# Recognition of a bacterial VOC domain-containing protein by a minibinder

The target was a bacterial VOC domain-containing protein.

Target sequence: MKIRQLIPELLVENMARSLKFYNQVLGFKSEIVFPEDKPIFAQVGRDGVQIMLYDRSDFQKEIPKLKKIKMAGTVLLYFKAEKIESFYQEIRDKIKVVQLLHQTSYGSLEFSFEDCNGYLIAFSEMIKK

Starting binder sequence: GYKEVKKEGDVIIRAKEYPEKDIIIFKNKIGDKDVEVILDWENAIIKGYYNGYVKELASGRPQFSEKRLIDFAEYLAKKFIKEVEEEEKKQ

The predicted pose of the binder on its target:
């Protein structure tokens, strides 16, 4: 068995708000928006990374056994990235910061926040020695 | 054989399932344009074939009903046609 890719699928309460946040705050581009007139599914991408967004109420209709799933929880999306200090300063007033930009004990620069749906996201950059 | 799964306006879609390989092929006829959309779940890829072009259209399968999956394949086909035709105009 060979794993070829991981694409997170996030349930969202408001697709338009989520697309705006991922496009305008996090700099992802909409690659799929389906249907176009009232989307229930989208795929956004940046720098070779993709995230799928699925309308929560519609998803629960398609897979009823998942009706009791909470949108946010114990999962954090951890992105390794570059130039995150300038990115943090650009977006800090547009996100719900969980951990301010800081240096970790293992030599990285990192910050974390909640997206517009309450999903935990972190950006981390290795500090060059 | 291919089974007709949608016929609306200038759109005709036929599908064939290969359950042992976890593959579904949609043959979309949109007006005079023929586009194949191949759902290859074993390799976690959705591919398109149109006018000599081959492209990965999506990297996963949404949790769609069969009816919605047919509509999604049509959406991907129409989007792929537009992308190819825009690329050809640049040449």
């Amino acid at each position: 068995m060979k794993i070829r890719q991981l694409i997170p699928e996030l349930l969202v309460e408001n697709m338009a708000r989520s697309l705006k946040f991922y496009n305008q705050v996090l700099g992802f581009k909409s690659e799929i928006v389906f249907p176009e007139d009232k989307p229930i599914f989208a795929q956004v991408g940046r720098d070779g990374v993709q995230i799928m967004l699925y309308d929560r109420s519609d998803f629960q209709k398609e897979i009823p056994k998942l009706k009791k799933i909470k949108m946010a929880g114990t999962v954090l999306l951890y992105f390794k990235a570059e130039k995150i200090e300038s990115f943090y300063q650009e977006i800090r007033d547009k996100i719900k910061v969980v951990q301010l930009l800081h240096q970790t004990s293992y030599g990285s620069l990192e910050f974390s926040f909640e997206d517009c749906n309450g999903y935990l996201i972190a950006f981390s950059e290795m500090i060059k020695k | 054989g291919y089974k007709e799964v949608k016929k609306e306006g200038d759109v005709i879609i036929r599908a064939k399932e290969y359950p042992e390989k976890d593959i579904i092929i949609f043959k979309n006829k949109i007006g005079d344009k023929d586009v194949e959309v191949i759902l290859d779940w074993e390799n976690a890829i959705i591919k398109g074939y149109y006018n000599g072009y081959v492209k990965e259209l999506a990297s996963g399968r949404p949790q769609f009903s069969e009816k919605r999956l047919i509509d999604f394949a049509e959406y991907l086909a129409k989007k792929f046609i537009k992308e190819v035709e825009e690329e050809e105009k640049k040449q």

Every structure and binding outcome described here was predicted by computation, and none was measured.

## 1. Binder positions 64 and 65

Changing phenylalanine 64 to tyrosine and serine 65 to tyrosine was a predicted loss for binding against the starting design, the first baseline. In the binder's loop, Phe64 had rested on target Phe34, Ile40, Phe41 and Tyr54, whereas Tyr64 kept only Phe41. Tyr65 exchanged a backbone hydrogen bond to target Glu62 for contact with target Phe59 and Ile63. The binder also docked differently, and neither edit could be blamed alone.

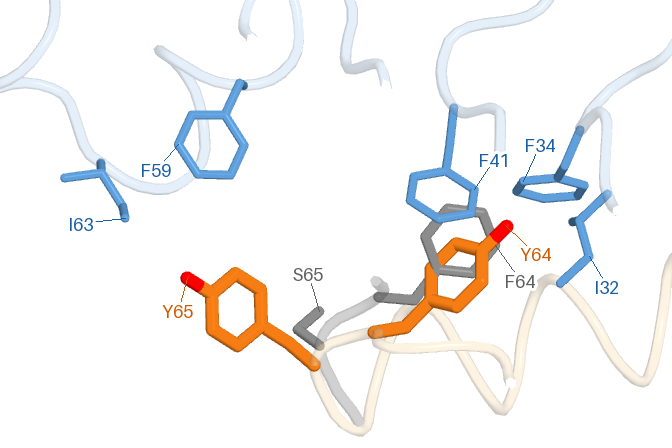
Phenylalanine 64 and serine 65 to tyrosine near target Phe34, Phe41 and Phe59, with the old binder overlaid on the new pose (old side chains gray, new orange, target residues blue). Only one of the repeated predictions is pictured each time, with dashes for its possible hydrogen bonds; only those that persist from model to model count as bonds in the text.

## 2. Binder position 63

The variant with glutamine 63 to arginine was a stronger predicted hit than the baseline. This loop position kept its backbone hydrogen bond to target Tyr54 and its contact with target Phe59. Arginine also lay against Tyr54 and formed a salt bridge with target Glu9, so its reach and positive charge probably supplied the gain. The variant became the baseline.

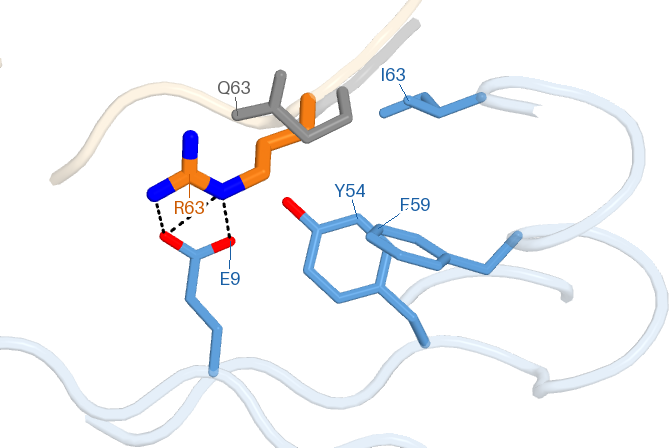
Glutamine 63 to arginine, with target Glu9, Tyr54, Phe59 and Ile63.

## 3. Binder positions 62 and 64

The binder bearing proline 62 to methionine and phenylalanine 64 to tryptophan was modelled to engage the target about as tightly as the baseline did. Met62 met target Phe41 as proline had, and Trp64 added target Tyr54. However, binder Arg63 lost its salt bridge and backbone hydrogen bond, perhaps cancelling the extra packing. Neither edit was kept.

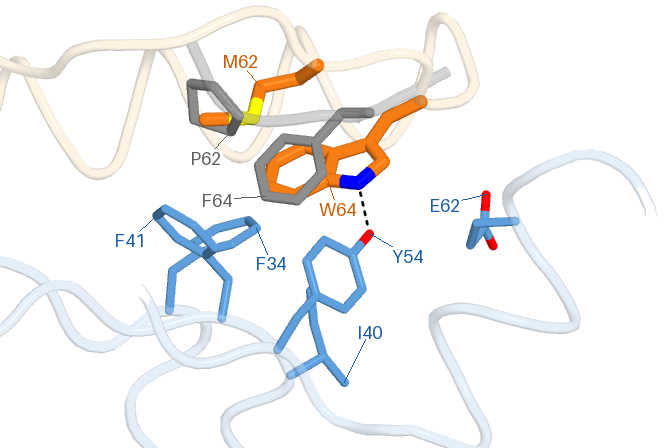
Proline 62 to methionine and phenylalanine 64 to tryptophan, with target Phe34, Ile40, Phe41 and Tyr54.

## 4. Binder position 79

For lysine 79 to tyrosine, binding was expected to fall. From the binder's helix, lysine had donated a hydrogen bond to the backbone of target Glu31. Tyrosine only grazed that residue, suggesting that a rigid ring could not stand in for the flexible amine. Lysine stayed.

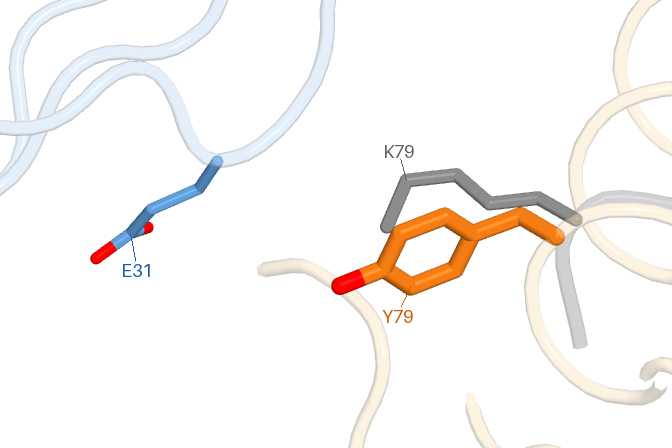
Lysine 79 to tyrosine, beside target Glu31.

## 5. Binder position 59

Serine 59 to phenylalanine was a computed gain for binding. On this binder strand, serine had made only glancing contacts, whereas the ring settled against target Ile32 and Phe41. Binder Leu57 also reached target Glu31 and Ile32, and binder Ala58 gained a backbone hydrogen bond to target Gln43. The closer fit of the strand apparently outweighed the loss of binder Arg63's salt bridge. The edit joined the baseline.

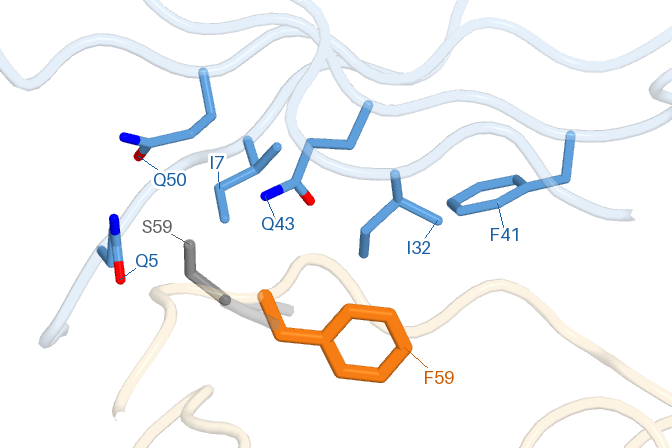
Serine 59 to phenylalanine, with target Ile32, Phe41, Gln43 and Gln50.

## 6. Binder positions 57 and 75

The variant with leucine 57 to serine and tyrosine 75 to phenylalanine was predicted to be a far weaker hit than the baseline. Ser57 gave up target Glu31 and Ile32. On the helix, Phe75 lacked the hydroxyl needed to bond to the backbone of target Val33, and it lost contact with target Ile32 and Val33. Binder Lys79 lost its hydrogen bond too. Either edit could have been responsible, and both were dropped.

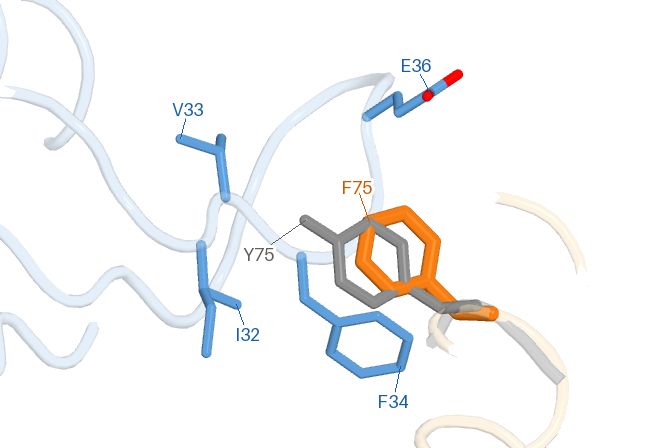
Tyrosine 75 to phenylalanine, with target Ile32, Val33, Phe34 and Glu36.

## 7. Binder position 72

With phenylalanine 72 to isoleucine, the binder was modelled to engage the target far less tightly than the baseline did. The ring had projected from the helix across target Ile32 and Phe34, but isoleucine reached only Phe34. The smaller, branched side chain probably covered this hydrophobic patch poorly, and phenylalanine was retained.

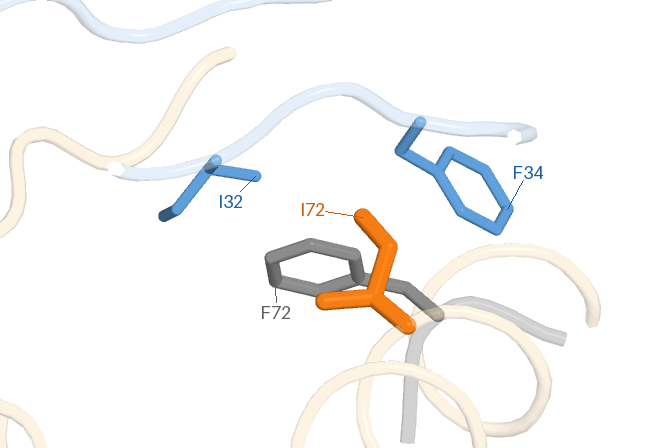
Phenylalanine 72 to isoleucine, with target Ile32 and Phe34.

## 8. Binder position 75

For tyrosine 75 to tryptophan, the prediction was a fall in binding. Tryptophan touched the same target residues, Ile32, Val33, Phe34 and Glu36, but made no hydrogen bond to the Val33 backbone. Binder Lys79's bond to target Glu31 also vanished. Aromatic bulk seemed insufficient without a suitably placed donor, and tyrosine stayed.

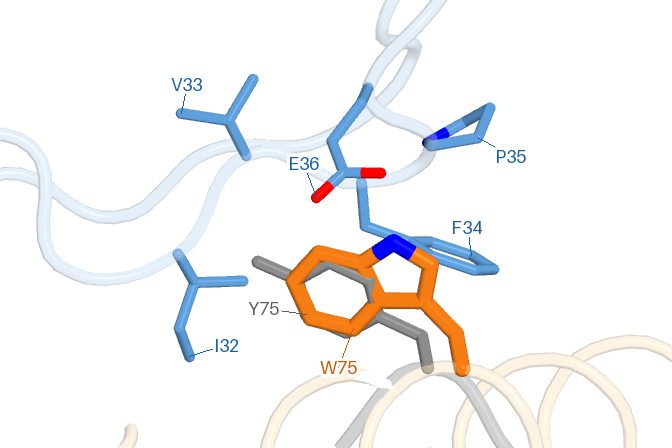
Tyrosine 75 to tryptophan, along target Ile32 to Glu36.

## 9. Binder position 60

Glycine 60 to glutamate was a predicted loss for binding. The new loop side chain touched target Ile7, and binder Arg63 regained its salt bridge, but binder positions 58 and 60 both lost backbone hydrogen bonds to target Gln43. Glycine may have allowed a backbone shape that glutamate disfavored. The baseline was unchanged.

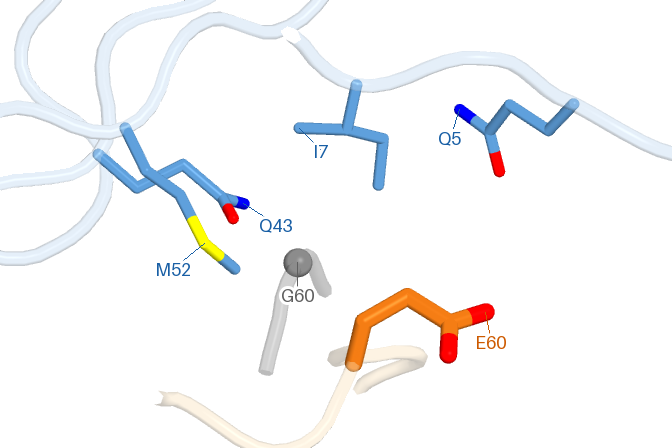
Glycine 60 to glutamate, with target Gln5, Ile7, Gln43 and Met52.

## 10. Binder positions 58 and 59

Alanine 58 to methionine together with phenylalanine 59 to asparagine gave a stronger predicted hit than the baseline. Met58 took over target Ile32 and Phe41 from the departing ring and also lay against target Gln43 and Met52. Asn59 hydrogen-bonded to target Gln5 and Gln50 and, through its backbone, to Gln43. Binder Arg63 recovered its salt bridge, although binder Leu57 lost its packing and Gly60 its hydrogen bond.

The strand now appeared to divide the work, with one side chain covering nonpolar surface and the next pairing with amides. Neither edit was tested alone, and both entered the baseline.

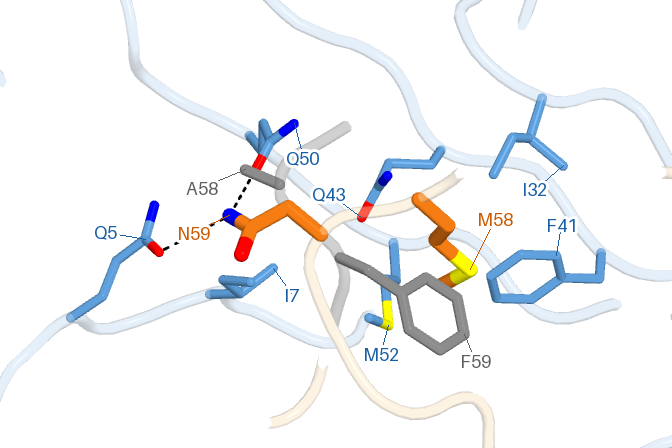
Alanine 58 to methionine and phenylalanine 59 to asparagine, with target Gln5, Ile32, Phe41, Gln43, Gln50 and Met52.

## 11. Binder positions 64 and 68

The binder bearing phenylalanine 64 to methionine and arginine 68 to tyrosine was computed to hold the target far less tightly than the baseline did. From the helix, Arg68 had formed salt bridges with target Asp58 and Glu62, whereas tyrosine offered a hydrogen bond to Asp58. Met64 lost target Ile40, and binder Asn59 lost bonds to target Gln43 and Gln50. The missing charge plausibly contributed, despite a new salt bridge from binder Lys67 to target Glu62. Both edits were discarded.

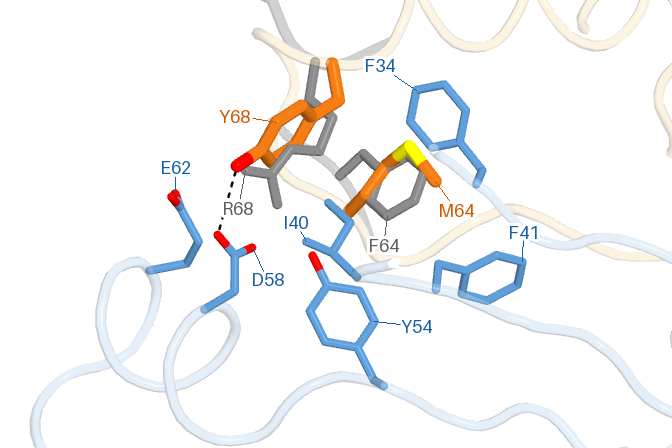
Phenylalanine 64 to methionine and arginine 68 to tyrosine, with target Phe34, Ile40, Asp58 and Glu62.

## 12. Binder position 58

For methionine 58 to arginine, binding was expected to decline. Arginine left methionine's site around target Ile32, Phe41 and Met52, instead touching target Gln50 and making a backbone hydrogen bond to target Gln43. Binder Asn59 lost its bonds to target Gln5 and Gln50. A charge was presumably ill suited to that largely nonpolar site, and methionine remained.

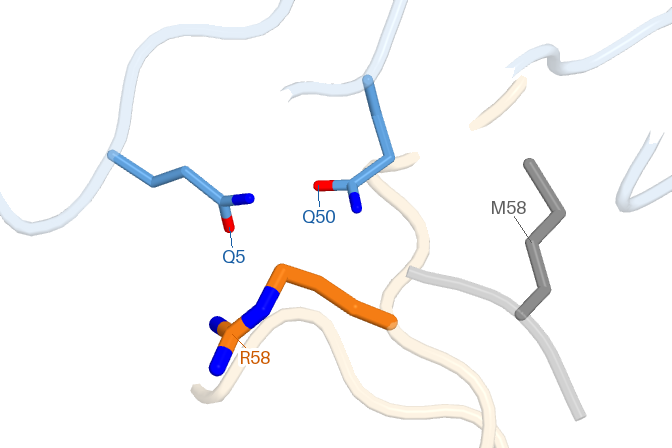
Methionine 58 to arginine near target Gln5 and Gln50, with the old binder overlaid on the new pose.

## 13. Binder positions 42 and 68

Glutamate 42 to arginine combined with arginine 68 to phenylalanine was a large predicted loss for binding. Binder loop position 42 had no persistent contact with the target before or after. Phe68 retained only target Ile40, giving up target Phe34 and the salt bridges to Asp58 and Glu62. This again suggested a need for positive charge at position 68, although an indirect effect of Arg42 could not be excluded. Neither edit was kept.

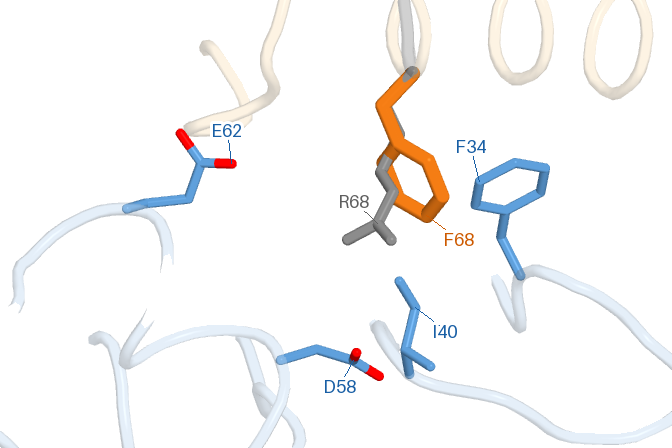
Arginine 68 to phenylalanine, with target Phe34, Ile40, Asp58 and Glu62.

## 14. Binder position 63

The variant with arginine 63 to asparagine was a far weaker predicted hit than the baseline. The backbone hydrogen bond to target Tyr54 survived, but the salt bridge to target Glu9 disappeared, as did packing against target Tyr54, Phe59 and Ile63. Asparagine seemed to lack both the length and the charge for this site, so arginine stayed.

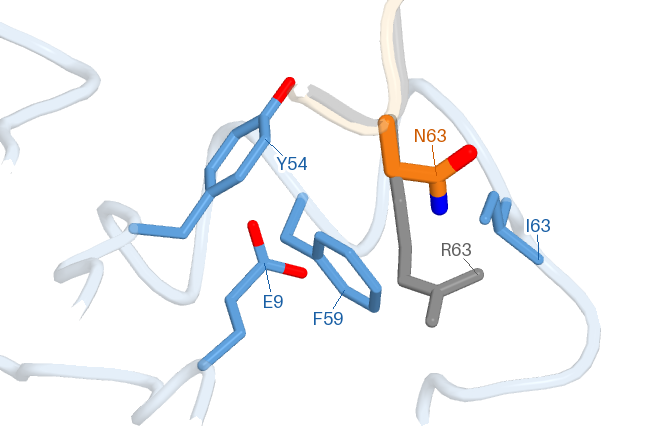
Arginine 63 to asparagine, with target Glu9, Tyr54, Phe59 and Ile63.

## 15. Binder position 58

With methionine 58 to proline, the binder was modelled to engage the target less tightly than the baseline did. A backbone hydrogen bond to target Gln43 replaced all of methionine's packing, and binder Asn59 again lost its bonds to target Gln5 and Gln50. Proline was probably too short for the hydrophobic site and may have distorted the strand. It was not adopted.

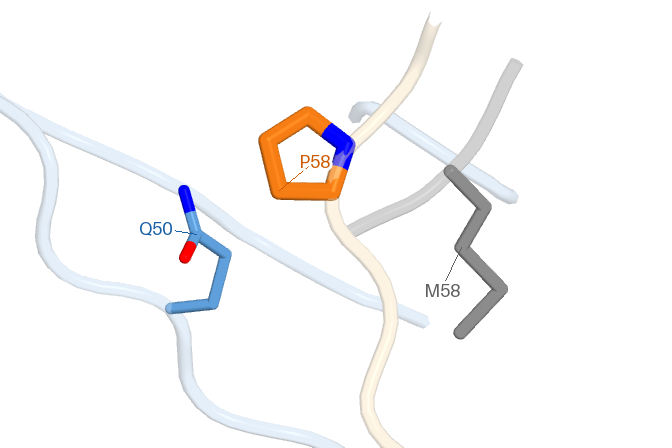
Methionine 58 to proline near target Gln50, with the old binder overlaid on the new pose.

## 16. Binder position 61

For arginine 61 to alanine, binding was predicted to drop. This loop arginine had only brushed target Met52 and Tyr54, and alanine still brushed Met52, so the direct contacts explained little. Binder Asn59 lost its backbone bond to target Gln43, hinting at an indirect effect. Arginine was retained.

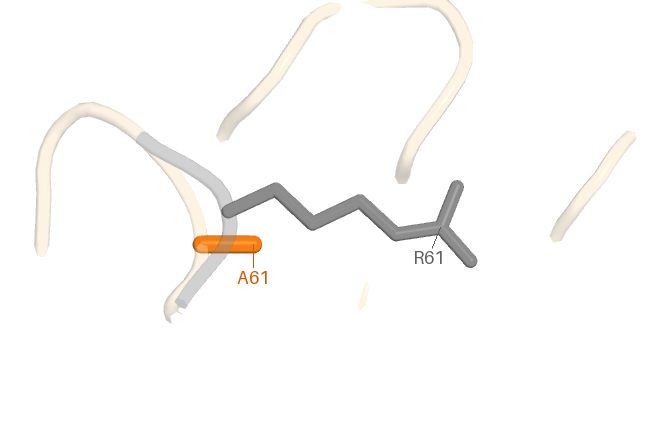
Arginine 61 to alanine, with no target residue near enough to be drawn.

## 17. Binder positions 62 and 72

Proline 62 to leucine with phenylalanine 72 to isoleucine was a large computed loss for binding. Leu62 preserved the contact with target Phe41, while Ile72 lost target Ile32 and binder Asn59 lost bonds to target Gln43 and Gln50. Because Ile72 alone had been very costly in variant 7, it was the likelier cause. Both edits were set aside.

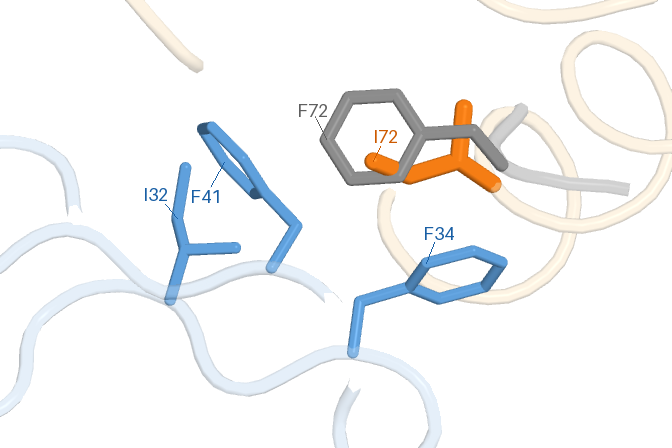
Phenylalanine 72 to isoleucine, with target Ile32, Phe34 and Phe41.

## 18. Binder positions 63 and 75

Arginine 63 to tryptophan with tyrosine 75 to phenylalanine gave a far weaker predicted hit than the baseline. Trp63 touched only target Phe59 and had no charge to pair with target Glu9. As in variant 6, binder positions 75 and 79 both lost their hydrogen bonds to the target backbone. The two edits' shares could not be separated, and neither was kept.

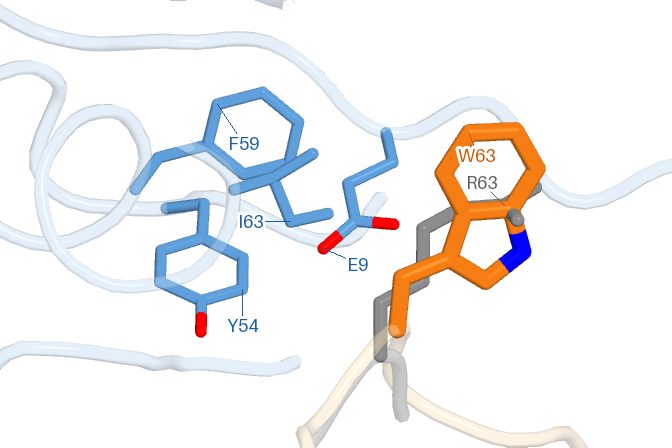
Arginine 63 to tryptophan, with target Glu9, Tyr54, Phe59 and Ile63.

## 19. Binder position 59

The binder bearing asparagine 59 to leucine was expected to engage the target far less tightly than the baseline did. Leucine lost the hydrogen bonds to target Gln5, Gln43 and Gln50 and lay against target Phe41 and Gln43, while binder Met58 withdrew from target Ile32, Phe41 and Gln43. Phenylalanine had helped here beside binder Ala58, so a nonpolar residue was perhaps harmful because it now competed with Met58 and removed polar bonds. Asparagine stayed.

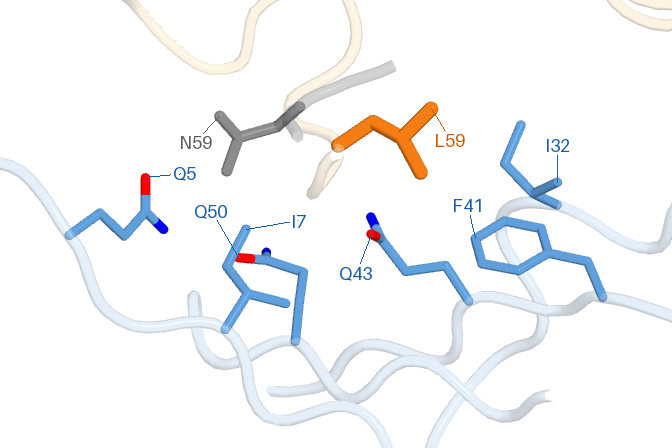
Asparagine 59 to leucine, with target Gln5, Phe41, Gln43 and Gln50.

## What the predictions favored

The best design was variant 10, predicted to bind far better than the start. It carried alanine 58 to methionine, serine 59 to asparagine and glutamine 63 to arginine.

Final binder sequence: GYKEVKKEGDVIIRAKEYPEKDIIIFKNKIGDKDVEVILDWENAIIKGYYNGYVKELMNGRPRFSEKRLIDFAEYLAKKFIKEVEEEEKKQ

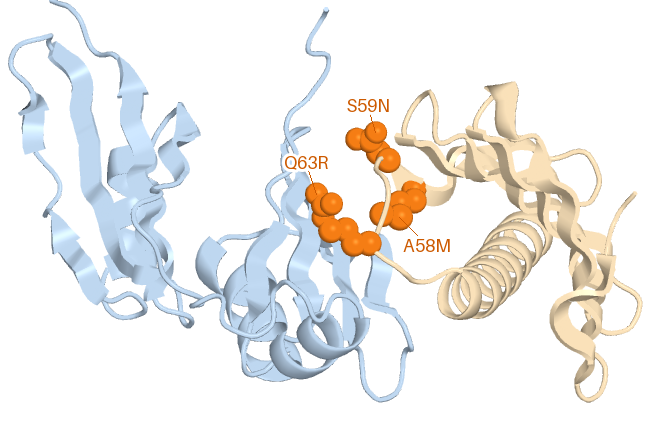
The final complex, with the target pale blue, the binder pale orange and side chains that differ from the start as orange spheres.

The predictions favored nonpolar cover for target Ile32, Phe34, Ile40 and Phe41, supplied by a flexible methionine at binder position 58 and aromatic rings at 64 and 72. Around this core they favored a small amide at binder position 59 for target Gln5 and Gln50, arginine at 63 for target Glu9 and, on the evidence of paired edits only, arginine at 68 for target Asp58 and Glu62. Binder Tyr75 and Lys79 were preferred as hydrogen-bond donors to the target backbone.

They disfavored removing those charges or donors, shrinking binder Phe72 to isoleucine, placing arginine or proline at 58, and setting leucine at 59 beside Met58. Binder Gly60 and Arg61 were also better left in place, despite making little direct contact in the final complex.